# Side-chain changes in a nanobody against a cullin N-terminal domain-containing protein

The target is a cullin N-terminal domain-containing protein from Rotaria sp. Silwood1.

Target sequence: MLDIYKEYFEAPFVQDSAKFYQREATTFINENPINEYLRWVAQCLVDEENRIKSYLHPSTLEPILKILDNVLIRDNLDRILDEAEFLFNNSRNQGEHVSIIHSPIIALRIRFCALMPKQINVARSVL

Starting nanobody, numbered sequentially rather than by an antibody scheme: EVQLVESGGGVVQPGGSLRLSCVASRIIDSLGRMAWYRQTPGNQRDWLATITIKGNSYYADSVKGRFTVSRDNAKNTVYLQMNSLRPEDTALYYCRDSLRDYWGQGTLVTVSS

The predicted pose of the binder on its target:
């Protein structure tokens, strides 16, 4: 019964979610500041966890969170880091620009560390 | 204080071309991710094009193939080359630094015969 759920519902659901989030992320990152993108990513993670807890089998949580990490963070990681570094290096008001980026990055810090351990120095310079 | 200034708007016939410029003031040390928007009366600003810090460009479907965004970091300037203009391109055009959320005051483009 769990195998039927995983094959016929969960697998197609995860695949469709990846397509949905890839389209949404492309639109959002091009139309909005990077801090708003990161805040949106953090909210997507919360919303998906709540949806799965409310309506789906718990086995679906890990595959969906992995899709969000890959599609929303990993696939855009170079751009996120470039833009965060730019704001850090070019802020005349260090407190204001650091606060704007720092809060969403803190919320996602564990995921950034898991995705790019080799590039820890760049992530630390944003902090 | 004005940090971005658009120019190059004007009246042009359908099928014509215009090149918009967006110059950053001396207060801005360098350009971030830059974008172009347009607005018609009573509507929200519509995103048109984005150019990243490294120079990669992205376009809305409505302007892809007709508009080209470019940047000249030495002059702190971003350009929007608009070709094959149509009457529906008539709008107030804004430049934005999307990383620091700076906006210009806009330059008017009118496409009319």

Every structure and every effect on binding described here is a computed prediction, not a measurement.

## R100H

Changing Arg100 in the nanobody's CDR3 to histidine is predicted to make binding far worse. Arginine lies against the target's Phe86 and His97, whereas the variant cannot be placed reliably on the target. Histidine is shorter and mostly uncharged, so it may lack the reach or charge needed here. The starting design remains the parent, the best design so far, on which the next variant is built.

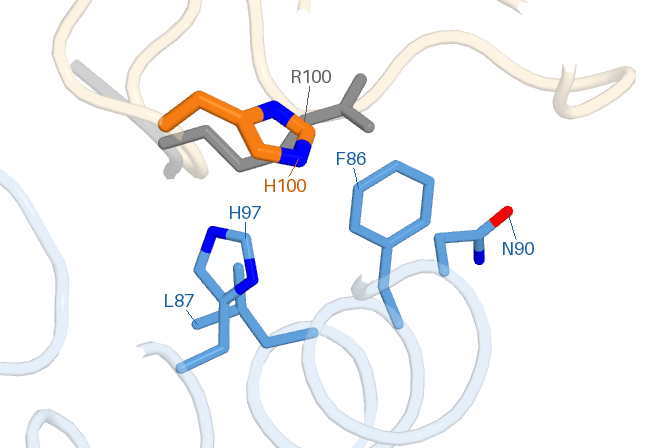
R100H laid onto the parent's pose near target Phe86, Leu87, Asn90 and His97, with the old side chain gray, the new one orange and target residues blue. The close-ups each come from a single predicted structure, whose polar contacts are dashed; the description keeps to bonds found in a majority of the models.

## L31I and L99S

A variant with L31I in CDR1 and L99S in CDR3 comes out ahead in the prediction and becomes the parent. Residue 31 only grazes target Phe86, as either leucine or isoleucine. Leu99 rests against the target's Ile34, Glu83, Phe86 and Leu87, while Ser99 keeps the Phe86 contact and hydrogen-bonds to Glu83. Elsewhere, nanobody Tyr58 now meets target Arg79, and nanobody Asp101 meets target Pro33.

A hydroxyl plausibly suits the neighboring carboxylate better than a hydrocarbon does, but the changes arrive together, so neither can take the credit alone.

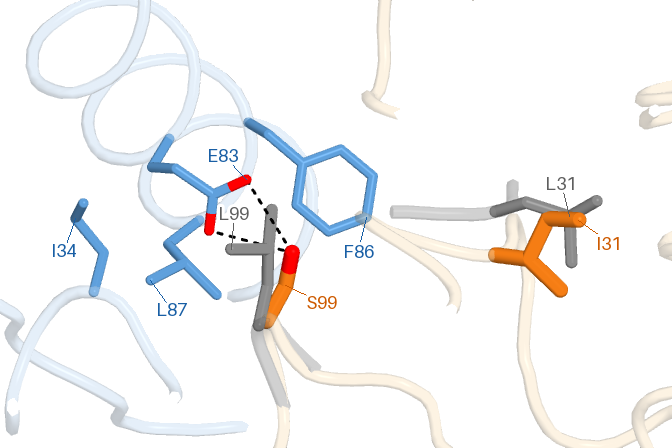
L99S and L31I with target Ile34, Glu83, Phe86 and Leu87.

## K54R and Y58N

Together, the CDR2 changes K54R and Y58N are expected to make little difference, and neither is kept. Arg54 preserves lysine's packing and salt bridge with target Asp82, as another long, positive side chain might. Asn58 still touches target Asn30 but gives up tyrosine's contact with Arg79, which hints that this contact is dispensable.

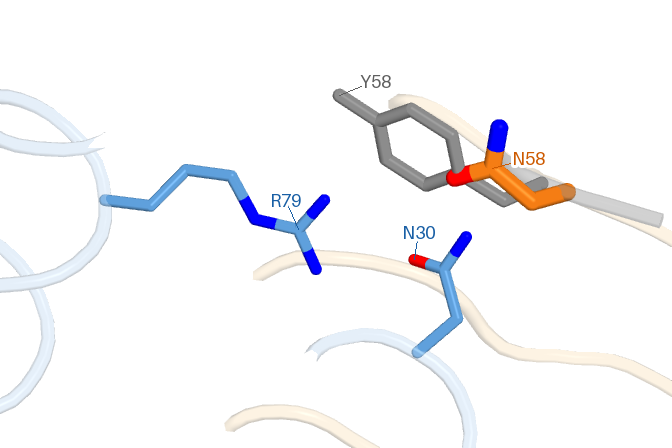
Y58N beside target Asn30 and Arg79.

## I31W

With tryptophan replacing Ile31, the nanobody is predicted to bind far worse, so isoleucine stays. The parent's side chain just brushes target Phe86, and the variant has no dependable bound structure. One possible reason is that the bulky indole crowds the interface or distorts CDR1. A residue that makes little contact does not necessarily have room to grow.

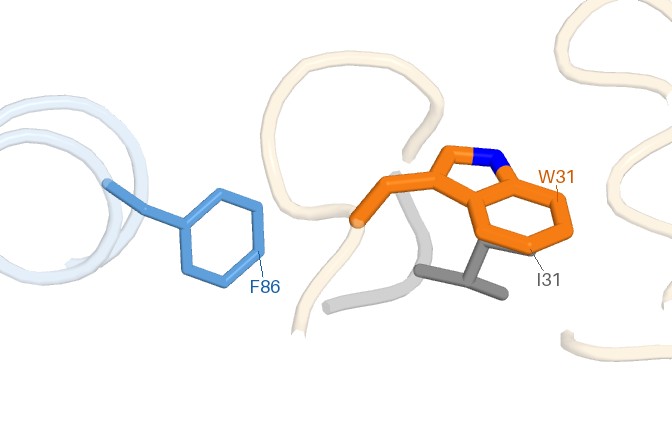
I31W laid onto the parent's pose, next to target Phe86.

## R33T

Replacing Arg33 in CDR1 with threonine is expected to help, and this variant becomes the parent. Arginine hydrogen-bonds to the target backbone at Ile29 and Asn32 and lies against Glu83, forming a salt bridge, but it also sits near the target's positively charged Arg79. Threonine trades all of this for a hydrogen bond to Glu83. Nanobody Thr52 takes over from Tyr58 in touching Arg79, and nanobody Asp101 comes near the similarly charged target Glu36.

Relief of the repulsion from Arg79 may outweigh the lost bonds. A salt bridge is best judged together with the other charges around it.

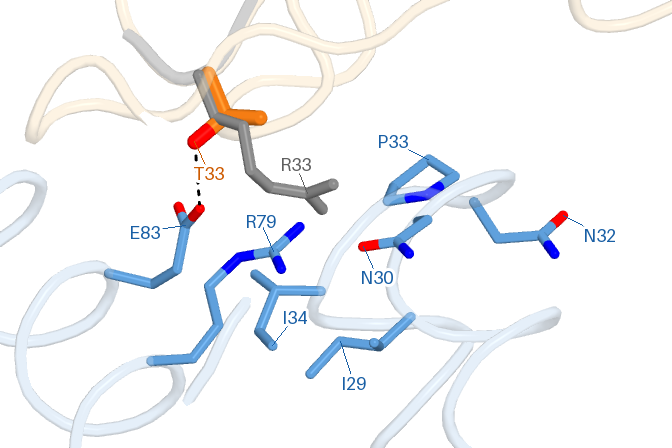
R33T among target residues including Ile29, Asn32, Arg79 and Glu83.

## Y58R

The Y58R variant comes out about level with the parent in the prediction and is set aside. Arginine leans on target Asn30 just as tyrosine does, so this contact does not seem to require an aromatic ring.

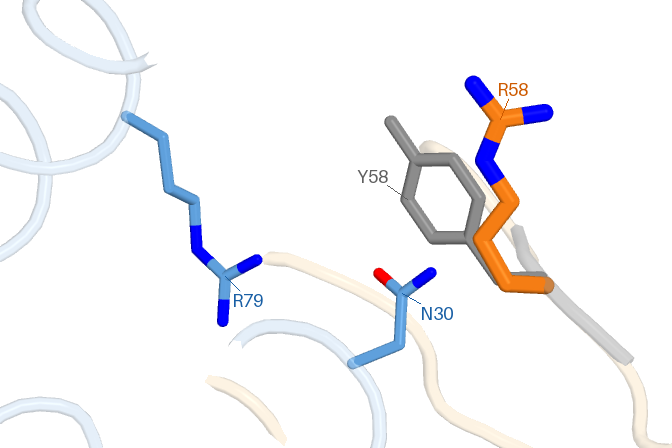
Y58R with target Asn30 and Arg79.

## R100S

Serine in place of Arg100 is expected to hurt badly, and the parent keeps its arginine. In this parent, Arg100 lies against target Phe86 and forms a salt bridge with target Glu96. Serine manages only a glancing contact with target His97. The nanobody also shifts, taking its Asp101 away from the target's Pro33 and Glu36.

Taken with the histidine result, this suggests that position 100 needs length, positive charge or both.

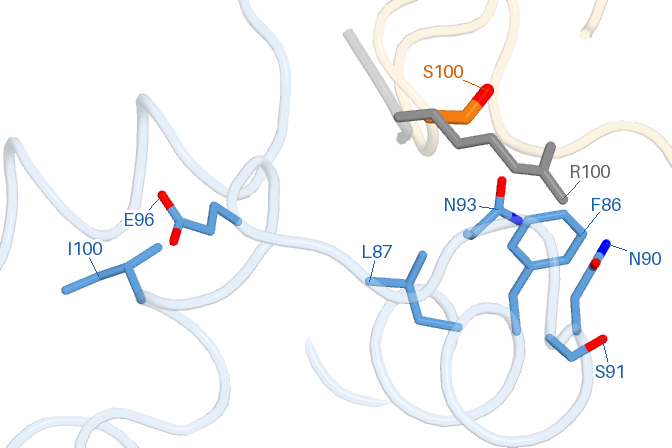
R100S with nearby target residues, including Phe86, Leu87, Asn90 and Glu96.

## D29E

Lengthening CDR1's Asp29 to glutamate leaves predicted binding about the same, so the change is not carried forward. Aspartate scarcely reaches target Asn90, while glutamate forms a salt bridge with target Arg92, and nanobody Ser30 gains contact with target Phe86. The new contacts bring no clear benefit, perhaps because pairing flexible charges at the rim hardly repays their lost interactions with water.

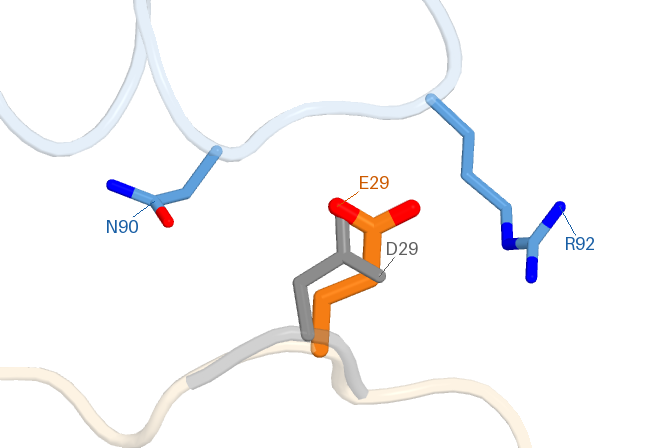
D29E near target Asn90 and Arg92.

## I53S and R96L

Combining I53S in CDR2 with R96L in CDR3 puts the variant far behind in the prediction, and both changes are dropped. In the parent, Ile53 sits against target Glu83 and Phe86, while Arg96 touches target Pro33 and forms a salt bridge with Glu36. The variant docks differently, with Ser53 hydrogen-bonding to target Asp78 and Leu96 meeting target Pro117.

Losing nonpolar bulk at 53, the charge at 96 or both may undo the original arrangement.

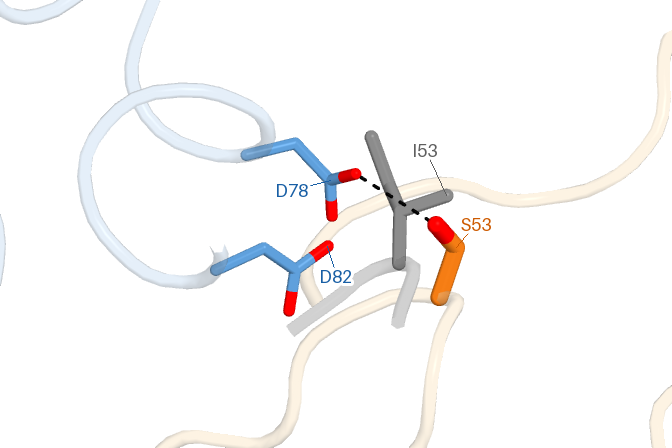
I53S near target Asp78 and Asp82, with the parent laid onto the variant's pose.

## I31F and S98R

The variant carrying I31F in CDR1 and S98R in CDR3 is predicted to bind far worse and is discarded. The parent's Ile31 only skims target Phe86, as its Ser98 does target Asn32, Pro33 and Ile34. The variant's placement is too uncertain to interpret. Phenylalanine may repeat tryptophan's apparent problem of bulk, or arginine may fit poorly at 98, but the pair cannot separate these possibilities.

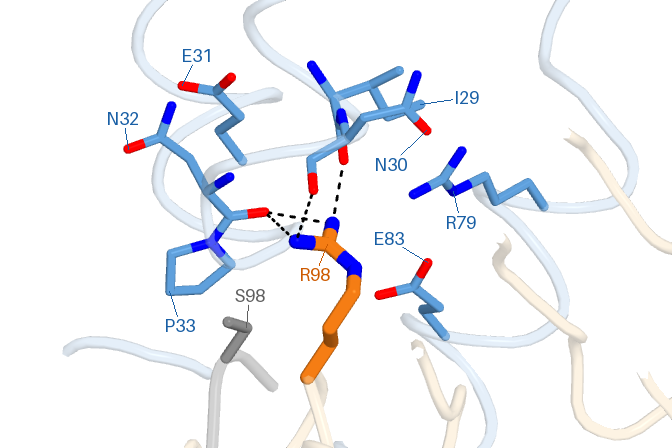
S98R with target Ile29 through Pro33, Arg79 and Glu83.

## Y58L and S99V

Making Y58L and S99V together is expected to hurt greatly, so the parent stands. Its Tyr58 touches target Asn30, and its Ser99 hydrogen-bonds to target Glu83 while touching Phe86. No convincing complex emerges for the variant. Valine has no hydroxyl to offer Glu83, which makes it a reasonable suspect, although leucine at 58 could also be responsible.

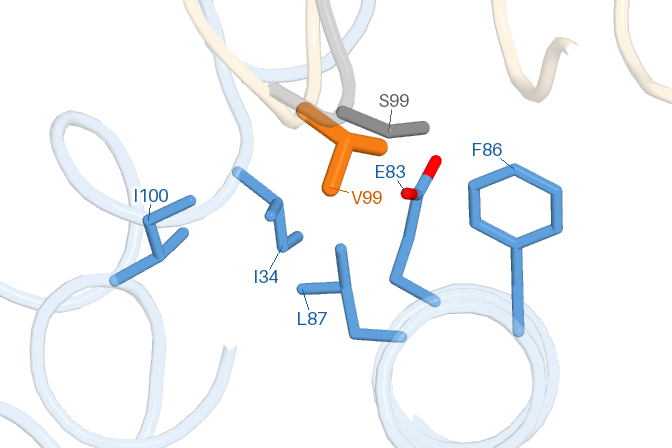
S99V laid onto the parent's pose, with target residues including Ile34, Glu83, Phe86 and Leu87.

## S98L

With Ser98 changed to leucine, the nanobody is predicted to bind better, making this variant the new parent. Where serine hardly engages the target, Leu98 settles against Asn32 and Pro33, and its backbone hydrogen-bonds to that of Ile34. Proline's ring offers a nonpolar surface, and covering it with leucine may hold CDR3 close enough for the main chains to pair.

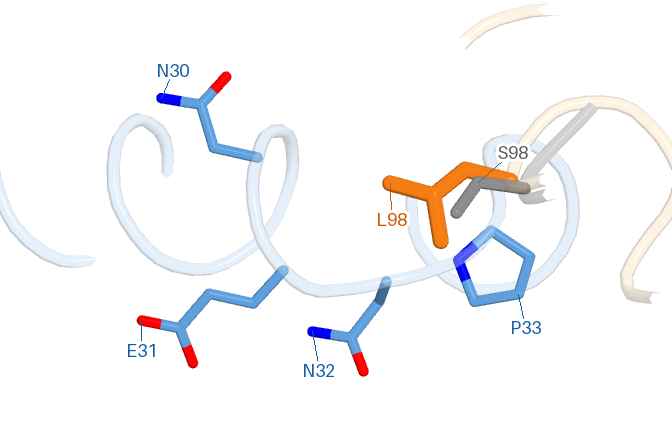
S98L beside target Asn30, Glu31, Asn32 and Pro33.

## Y58R with Leu98 in place

On the new parent, Y58R again makes no appreciable difference to predicted binding, and tyrosine is retained. Either side chain contacts target Asn30. The change in CDR3 has apparently not altered what this CDR2 position tolerates.

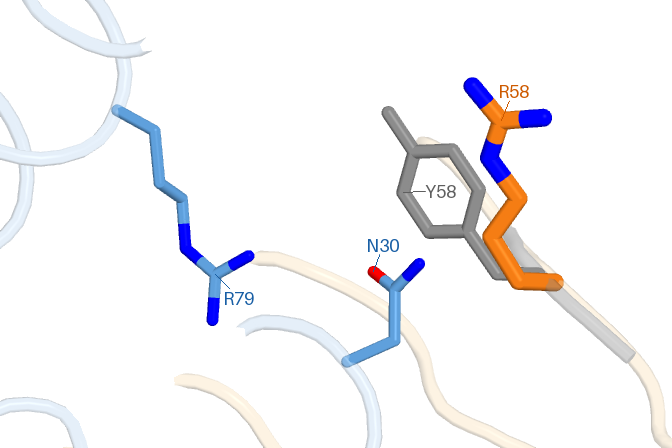
Y58R alongside target Asn30 and Arg79.

## L98Y

Tyrosine in place of Leu98 comes out behind in the prediction and is not adopted. It lies against target Glu31, Asn32 and Pro33 and hydrogen-bonds to the backbone of Asn30 and Glu31, but the main-chain bond to Ile34 disappears. Although nanobody Thr33 gains packing with target Glu83, the rest of CDR3 suffers: Ser99 loses its bond to Glu83, Arg100 its contact with Phe86, and Asp101 its contact with Pro33.

The larger ring seems to gain its own contacts at the expense of its neighbors.

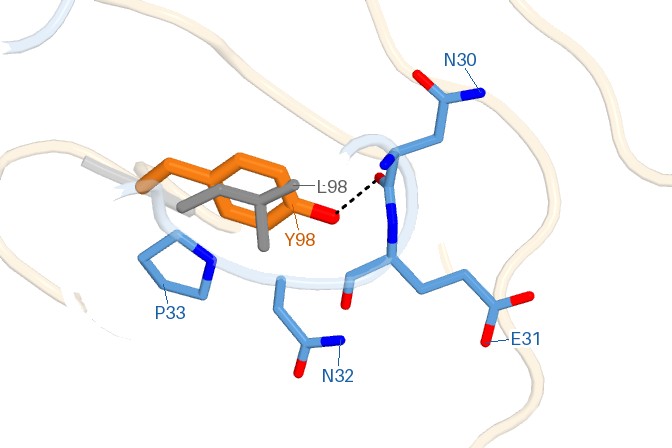
L98Y with target Asn30 through Pro33.

## L98E

A change from Leu98 to glutamate is predicted to weaken binding severely, so leucine stays. The variant finds no trustworthy position to replace leucine's fit along target Asn32, Pro33 and Ile34. A carboxylate is probably costly to bury against proline, and the target's nearby Glu31 may repel it.

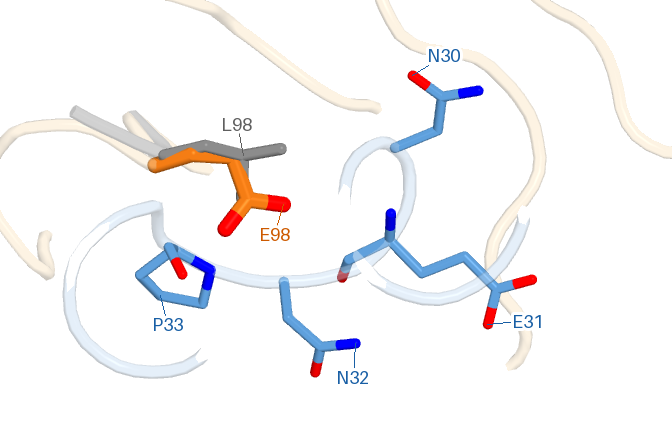
L98E laid onto the parent's pose beside target Asn30 through Pro33.

## S99T

Swapping Ser99 for threonine is expected to be roughly neutral, and serine is kept. Threonine preserves the hydrogen bond to target Glu83 and the contact with Phe86, adding packing against Glu83 and Leu87. Nanobody Ser30 also reaches Phe86. This fits the idea that the hydroxyl matters here, while an extra methyl group is merely tolerated.

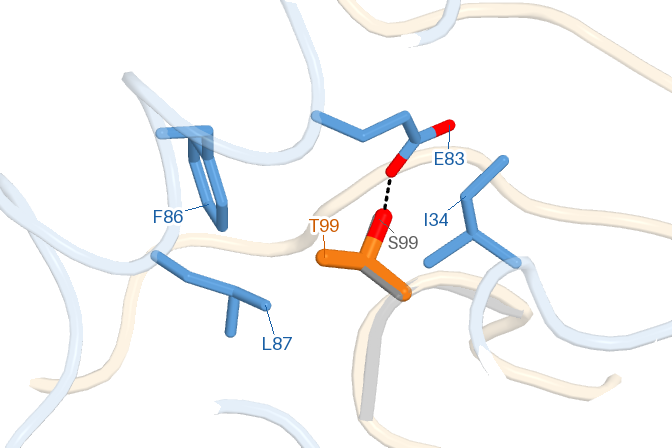
S99T among target Ile34, Glu83, Phe86 and Leu87.

## L31I, R33T, S98L and L99S together

The best design overall carries L31I, R33T, S98L and L99S, and is predicted to bind far better than the starting nanobody, with a confidently modeled interface.

Final sequence: EVQLVESGGGVVQPGGSLRLSCVASRIIDSIGTMAWYRQTPGNQRDWLATITIKGNSYYADSVKGRFTVSRDNAKNTVYLQMNSLRPEDTALYYCRDLSRDYWGQGTLVTVSS

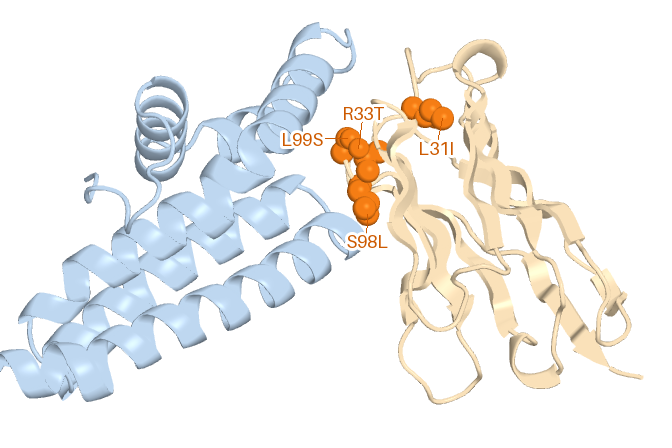
The whole final complex, with the target pale blue, the nanobody pale orange and the side chains changed by L31I, R33T, S98L and L99S as orange spheres.

## What this target wants from a binder

The predictions favor a binder that holds both the target's Asn30 to Ile34 stretch and the helical face from Arg79 to Leu87. Along the former, nanobody Tyr37, Trp47, Thr50 and Leu98 hydrogen-bond to the target backbone, while Arg96, Leu98 and Asp101 gather around Pro33. Position 98 does best with a medium-sized nonpolar side chain, leucine being preferred to serine, tyrosine and glutamate.

On the helix, the predictions favor small hydroxyl-bearing residues facing target Glu83: threonine at 33 and serine or threonine at 99. Nanobody Ile53 and the long, positive Arg100 cover target Phe86, and lysine or arginine at 54 pairs with target Asp82.

The changes to avoid, by these predictions, are a bulky aromatic at 31, arginine at 33 near target Arg79, tyrosine or a negative charge at 98, and a shorter, neutral residue at 100. The pairs I53S with R96L, I31F with S98R, and Y58L with S99V are also disfavored. Arginine at 58 and an added salt bridge from 29 are tolerated, but neither is expected to strengthen binding.